# Shaping an antibody against a DUF493 protein

This site mixes greasy and aromatic side chains with a run of lysines. A binder must cover nonpolar surface without stranding those positive charges. The target is a DUF493 domain-containing protein from Bacteroidota.

Target: MFMQSPQSPFGNNEKLKFPLSYDLKIIVISGNNHDDNKAMCEQIFVKLNVRFSNWRQKESKKGKYTSYTVHVRIIDEMMMKQLYAELNSIPGIKMAI

Starting antibody Fv: VH: QVQLKESGPGLVAPSQSLSITCTVSGLSLSGHAMNWVRQPPGKGLEWLGMIALMGIAFYNSTLKSRLSISKDNSKSQIFLKMNSLQTIDDARYYCVRTSDDGVELEYWGQGTLVTVSA VL: QAVVTQESALTTSPGETVTLTCRSSTGAVTEAHYANWVQEKPDHLFTGLIGATDDRLPGVPARFSGSLIGDKAALTITGAQTEDEAIYFCALLSNAQWVFGGGTKLTVL

Every structure and outcome here comes from computer prediction, with nothing measured in an assay. H: and L: mark the binder's heavy and light chains, each numbered sequentially; unprefixed residues are the target's. Each round is compared with the working design, the best so far.

## Round 1

Q: What does H:I56->L + L:T53->W do?

A: Predicted binding is essentially unchanged, so the working design stays. In CDR-H2, leucine keeps M80 and Y84 but trades Y22 for F10. The CDR-L2 tryptophan rests against K64, whose salt bridge passes from L:E31 to L:D55. Gains and losses may cancel.

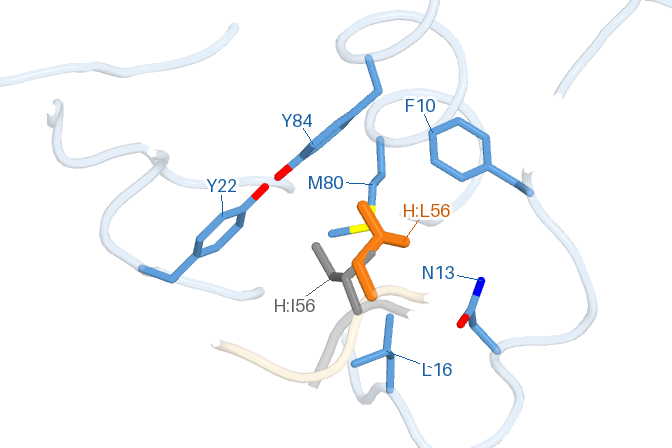
H:I56->L near F10, Y22, M80 and Y84, with the old side chain gray, the new orange and the target blue. Dashes in these pictures mark polar contacts in a single prediction; the text counts only contacts that most of the models share.

## Round 2

Q: How does H:Y59->M + L:A32->L fare?

A: It is predicted to diminish binding. H:Y59 lay against G11 and made a backbone hydrogen bond with P9, while L:A32 in CDR-L1 touched I29 and K94. Leucine may crowd that spot, but the variant's placement is too uncertain to tell.

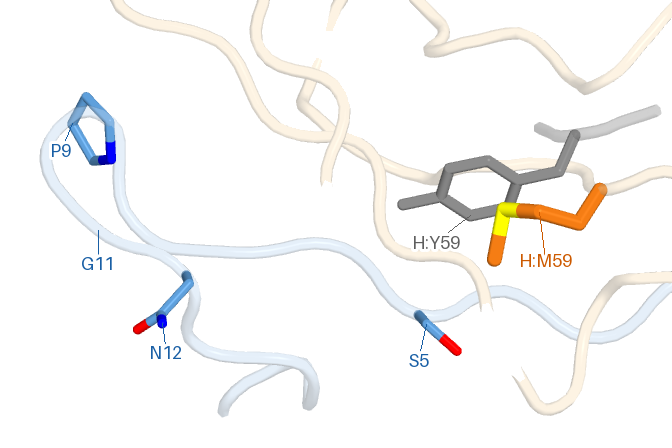
H:Y59->M beside P9 and G11.

## Round 3

Q: What follows from H:A52->L + L:D54->S?

A: Predicted binding diminishes, and no reliable pose emerges. Serine cannot reproduce the salt bridges from L:D54 to K62 and K64. Leucine adds bulk where H:A52 grazed I97. Either could be responsible.

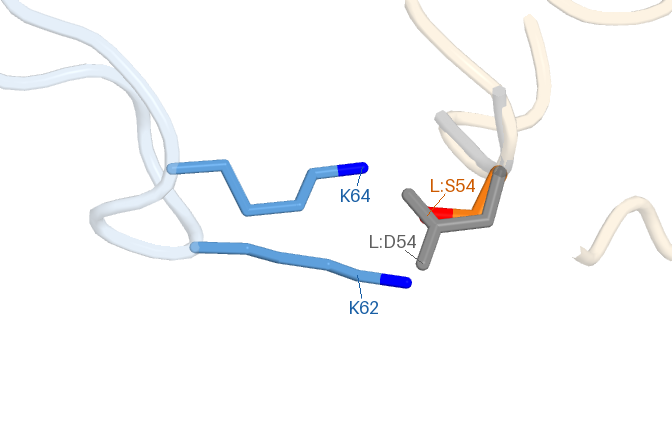
L:D54->S near K62 and K64, overlaid on the earlier pose.

## Round 4

Q: What about H:G55->D + H:F58->M?

A: These swaps are predicted to diminish binding and leave the docking uncertain. H:F58 lay against F10, Y84 and I97, which may suit a flat ring better than flexible methionine. H:G55 only brushed N13 and L16, but glycine may matter for the loop's shape.

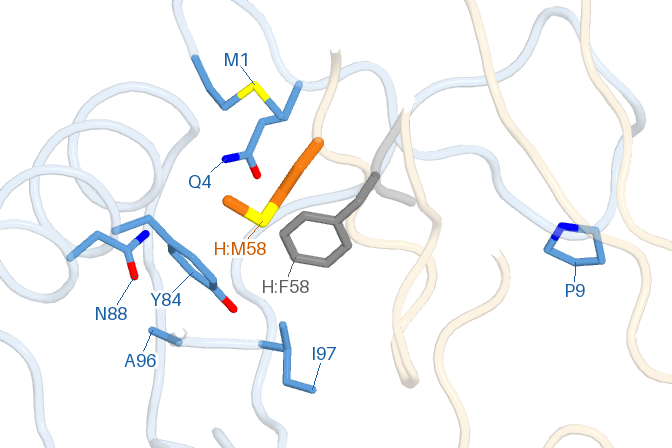
H:F58->M near Y84 and I97.

## Round 5

Q: What comes of H:D101->Y + L:D55->E?

A: The pair is predicted to diminish binding sharply, with no dependable pose. H:D101 in CDR-H3 both touched and hydrogen-bonded to Y65, whereas L:D55 was marginal. Replacing a compact acid with a large ring is the likelier cause.

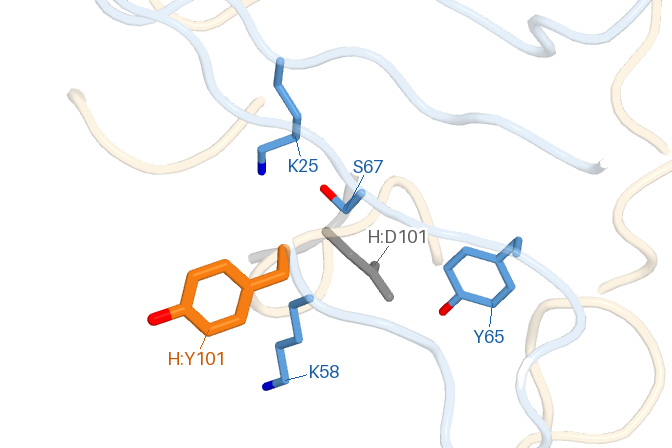
H:D101->Y among K25, K58, Y65 and S67.

## Round 6

Q: How does H:M54->L + H:D100->T compare?

A: Binding is expected to diminish. H:M54 covered L20 and Y22, and branched leucine may fit differently. Threonine gives up the charge that paired H:D100 with K58. The modelled arrangement is too doubtful to separate these effects.

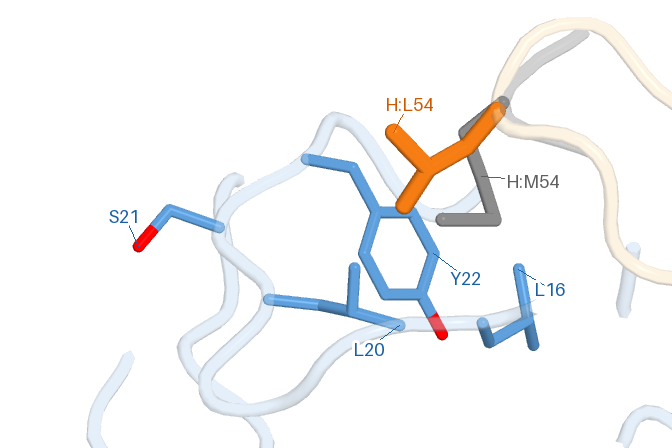
H:M54->L near L20 and Y22, overlaid on the earlier pose.

## Round 7

Q: What happens with H:Y59->R + H:D101->N?

A: Predicted binding diminishes, without a trustworthy pose. Arginine replaces the ring beside G11, adding positive charge near a lysine-rich target. Asparagine keeps roughly the shape of H:D101 at Y65 but is neutral, hinting that shape alone is insufficient.

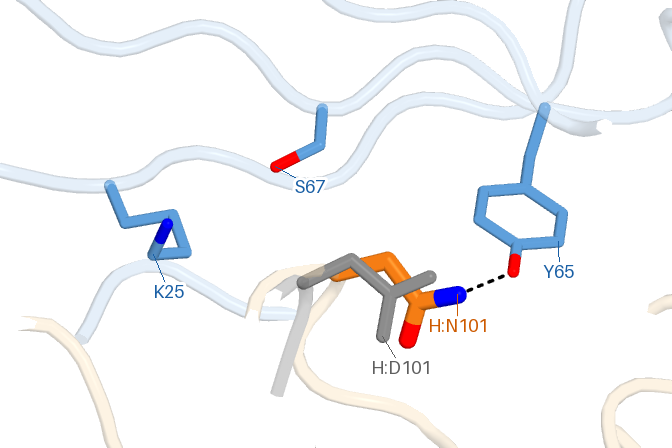
H:D101->N near K25, Y65 and S67.

## Round 8

Q: What is the effect of H:I56->Y + H:D100->E?

A: The pair is predicted to boost binding and becomes the working design. Tyrosine leaves Y22 and lies along the target helix at M80, K81 and Y84, plausibly a good bed for a broad ring. As the pose shifts, H:M54 reaches M80 and H:L53 reaches K25. Glutamate holds no steady contact, so the former K58 salt bridge appears dispensable.

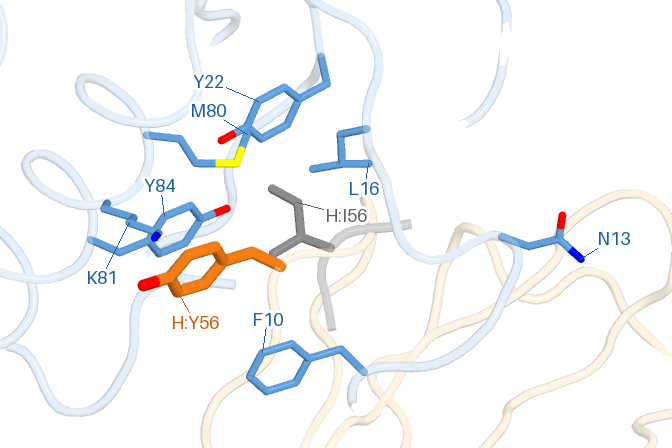
H:I56->Y against M80, K81 and Y84.

## Round 9

Q: Where does H:A52->M + H:Y56->Q lead?

A: It is predicted to diminish binding. Methionine adds M95 to alanine's I97 contact, but the pose moves and H:M50 loses I97. Glutamine keeps K81 and Y84 while releasing M80, perhaps because a polar amide covers that greasy side chain poorly.

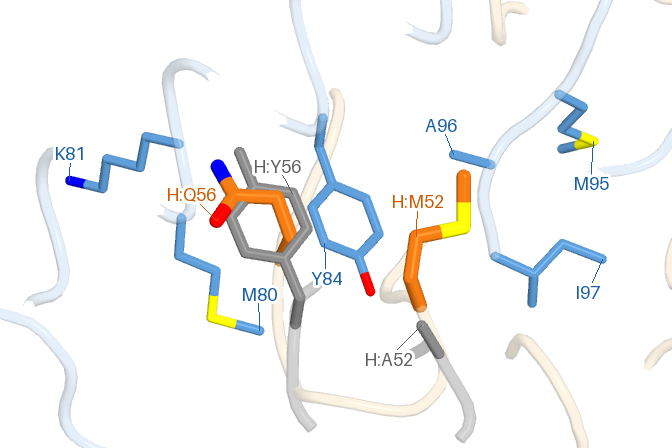
H:A52->M + H:Y56->Q with M80, K81, Y84, M95 and I97.

## Round 10

Q: What does L:Y34->F + L:S94->A bring?

A: A large boost in binding is predicted, and both swaps are carried forward. Without its hydroxyl, the CDR-L1 ring loses a hydrogen bond to the I29 backbone and its I27 contact, but keeps I29, Y65 and K94. H:D101 gains I27 and a hydrogen bond to S67, so the smaller ring may let CDR-H3 settle better. Neither residue at L:94 in CDR-L3 steadily touches the target, though an indirect effect is possible.

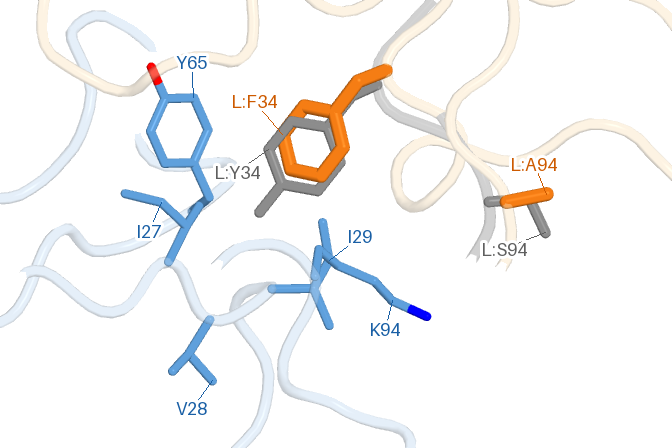
L:Y34->F + L:S94->A with I27, I29, Y65 and K94.

## Round 11

Q: How does H:D101->L + L:L93->I turn out?

A: Predicted binding diminishes steeply and the pose shifts. H:D101 had a salt bridge to K25 and hydrogen bonds to Y65 and S67. Leucine can make none of these and merely leans on K58 and Y65, probably a poor exchange. In CDR-L3, isoleucine keeps M95 but loses K94.

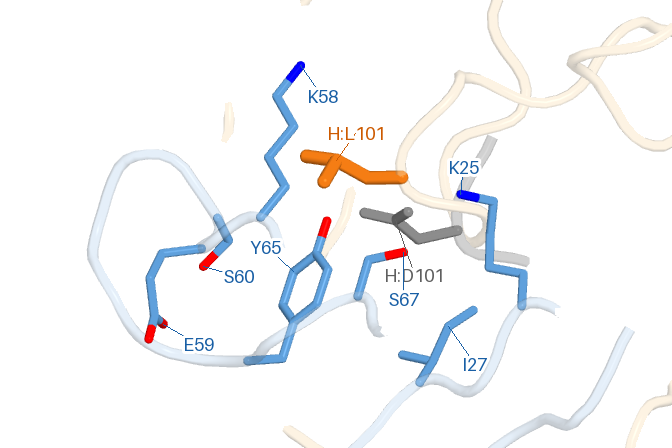
H:D101->L near K25, K58, Y65 and S67.

## Round 12

Q: And H:G55->E + H:D101->W?

A: These are predicted to diminish binding greatly. Tryptophan spreads over K58, E59, S60, Y65 and S67 in a shifted pose, but aspartate's salt bridge and hydrogen bonds disappear. Extra coverage apparently cannot replace them. Glutamate, like glycine, only skims L16.

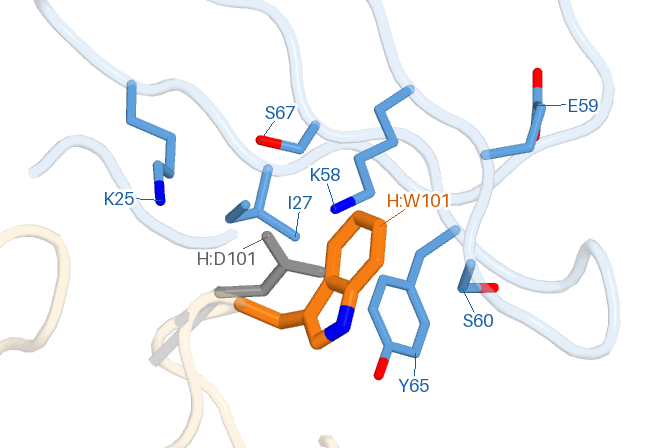
H:D101->W near K58, E59, S60, Y65 and S67.

## Round 13

Q: What results from H:M54->L + H:Y56->W?

A: Binding is predicted to diminish substantially. Leucine trades Y84 for L16, and tryptophan adds K81 to the M80 and Y84 that tyrosine now covers. The binder shifts, and H:D101 loses K25 and I27. Reshaping CDR-H2 may thus disturb another loop's anchor.

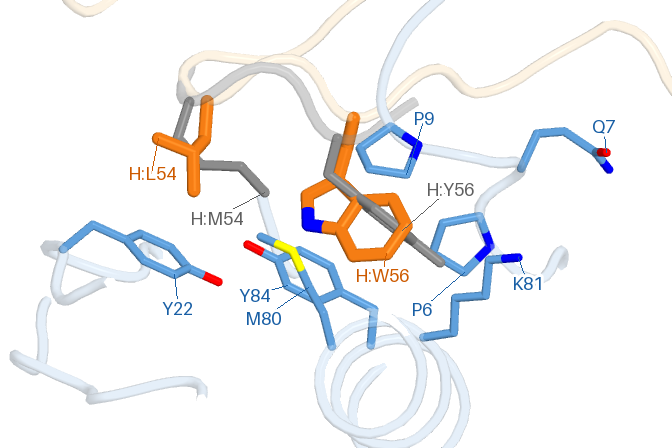
H:M54->L + H:Y56->W with Y22, M80, K81 and Y84.

## Round 14

Q: What do H:A52->F + H:G55->M change?

A: They diminish predicted binding by a wide margin. Phenylalanine adds K25 to the I97 contact, and methionine presses on L16. The contacts alone do not explain the loss, but the displaced pose suggests that these positions need to stay small.

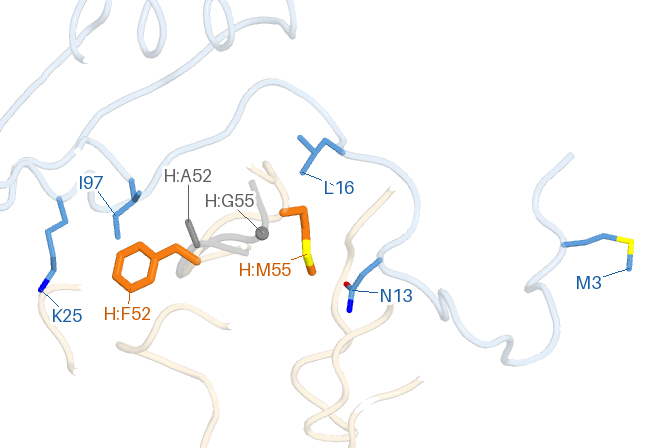
H:A52->F + H:G55->M near L16, K25 and I97.

## Round 15

Q: How does H:Y56->W + L:D54->G perform?

A: The prediction is diminished binding. Tryptophan extends to L16, E77 and K81, and the pose moves. Glycine retains the backbone hydrogen bond to K62 but loses the salt bridges to K62 and K64, which may outweigh the added coverage.

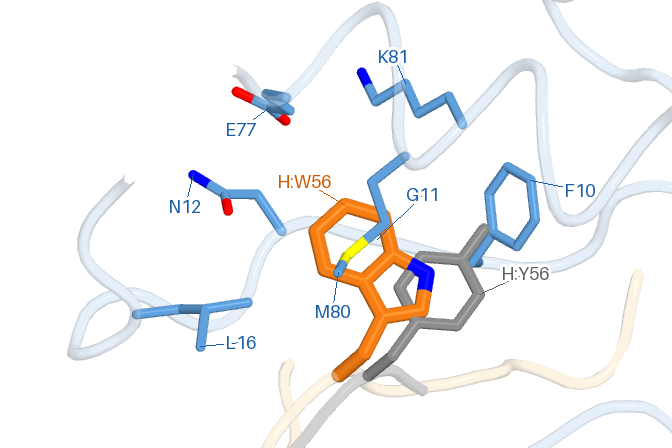
H:Y56->W near L16, E77, M80 and K81.

## Round 16

Q: What does H:M54->P + L:E31->D yield?

A: It is predicted to boost binding, and both swaps join the working design. Proline keeps Y22 and M80 while dropping Y84, and the shorter CDR-L1 acid preserves the K64 salt bridge. No new contact accounts for the gain; a stiffer CDR-H2 or a less mobile acid might.

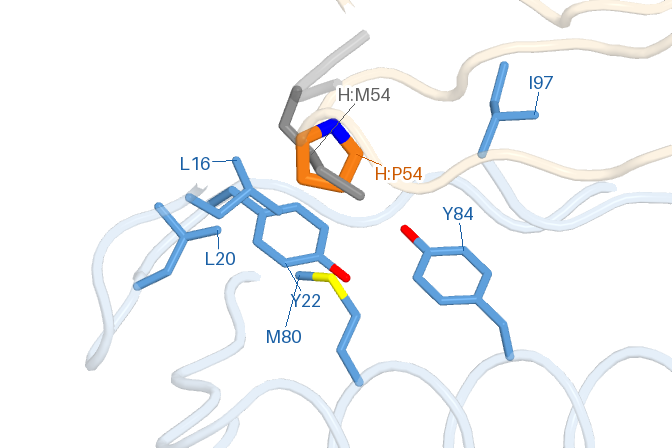
H:M54->P beside Y22, M80 and Y84.

## Round 17

Q: What happens under L:F34->Y + L:L93->F?

A: Predicted binding diminishes. Tyrosine touches the same I27, I29, Y65 and K94, and the new phenylalanine keeps M95. However, H:D101 loses its K25 salt bridge, and the heavy framework releases F10. Either enlargement could be unsettling the fit.

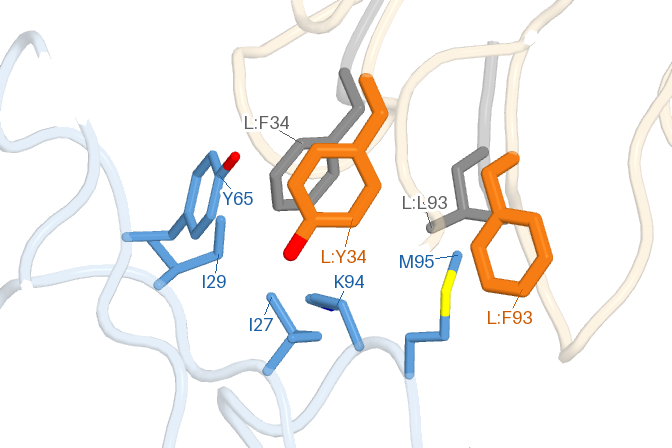
L:F34->Y + L:L93->F with I27, I29, Y65, K94 and M95.

## What the target wants

The best design comes from round 16 and is predicted to bind far better than the start, with a confidently modelled interface. It carries H:M54->P + H:I56->Y + H:D100->E + L:E31->D + L:Y34->F + L:S94->A.

Final sequence: VH: QVQLKESGPGLVAPSQSLSITCTVSGLSLSGHAMNWVRQPPGKGLEWLGMIALPGYAFYNSTLKSRLSISKDNSKSQIFLKMNSLQTIDDARYYCVRTSEDGVELEYWGQGTLVTVSA VL: QAVVTQESALTTSPGETVTLTCRSSTGAVTDAHFANWVQEKPDHLFTGLIGATDDRLPGVPARFSGSLIGDKAALTITGAQTEDEAIYFCALLANAQWVFGGGTKLTVL

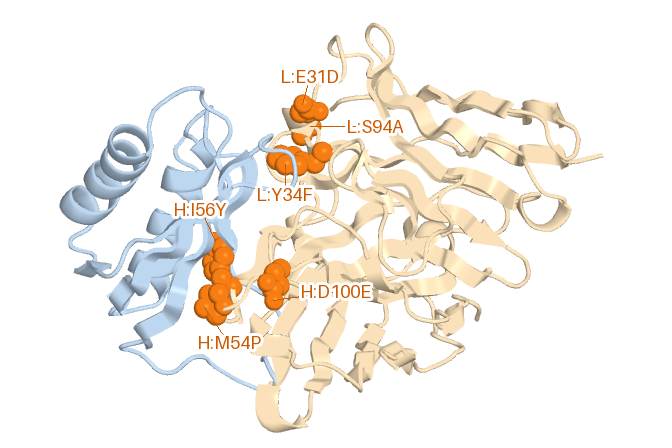
The final complex, with the target pale blue, the binder pale orange and changed side chains as orange spheres.

All swaps came in pairs, so individual roles are inferred. The predictions favor short acids facing the lysines: H:D101 at K25, with hydrogen bonds to Y65 and S67; L:D54 at K62 and K64; and L:D31 at K64.

On the nonpolar surface, they favor H:Y56 along M80, K81 and Y84, H:F58 on Y84, and L:F34 across I27, I29, Y65 and K94. Compact H:P54 suits Y22 and M80, and L:L93 suits M95.

They argue against neutralizing H:D101 or L:D54, enlarging H:A52 or H:G55, and placing leucine at H:54 or tryptophan at H:56. Touching more of the target appears to count for less than keeping the charge pairs aligned.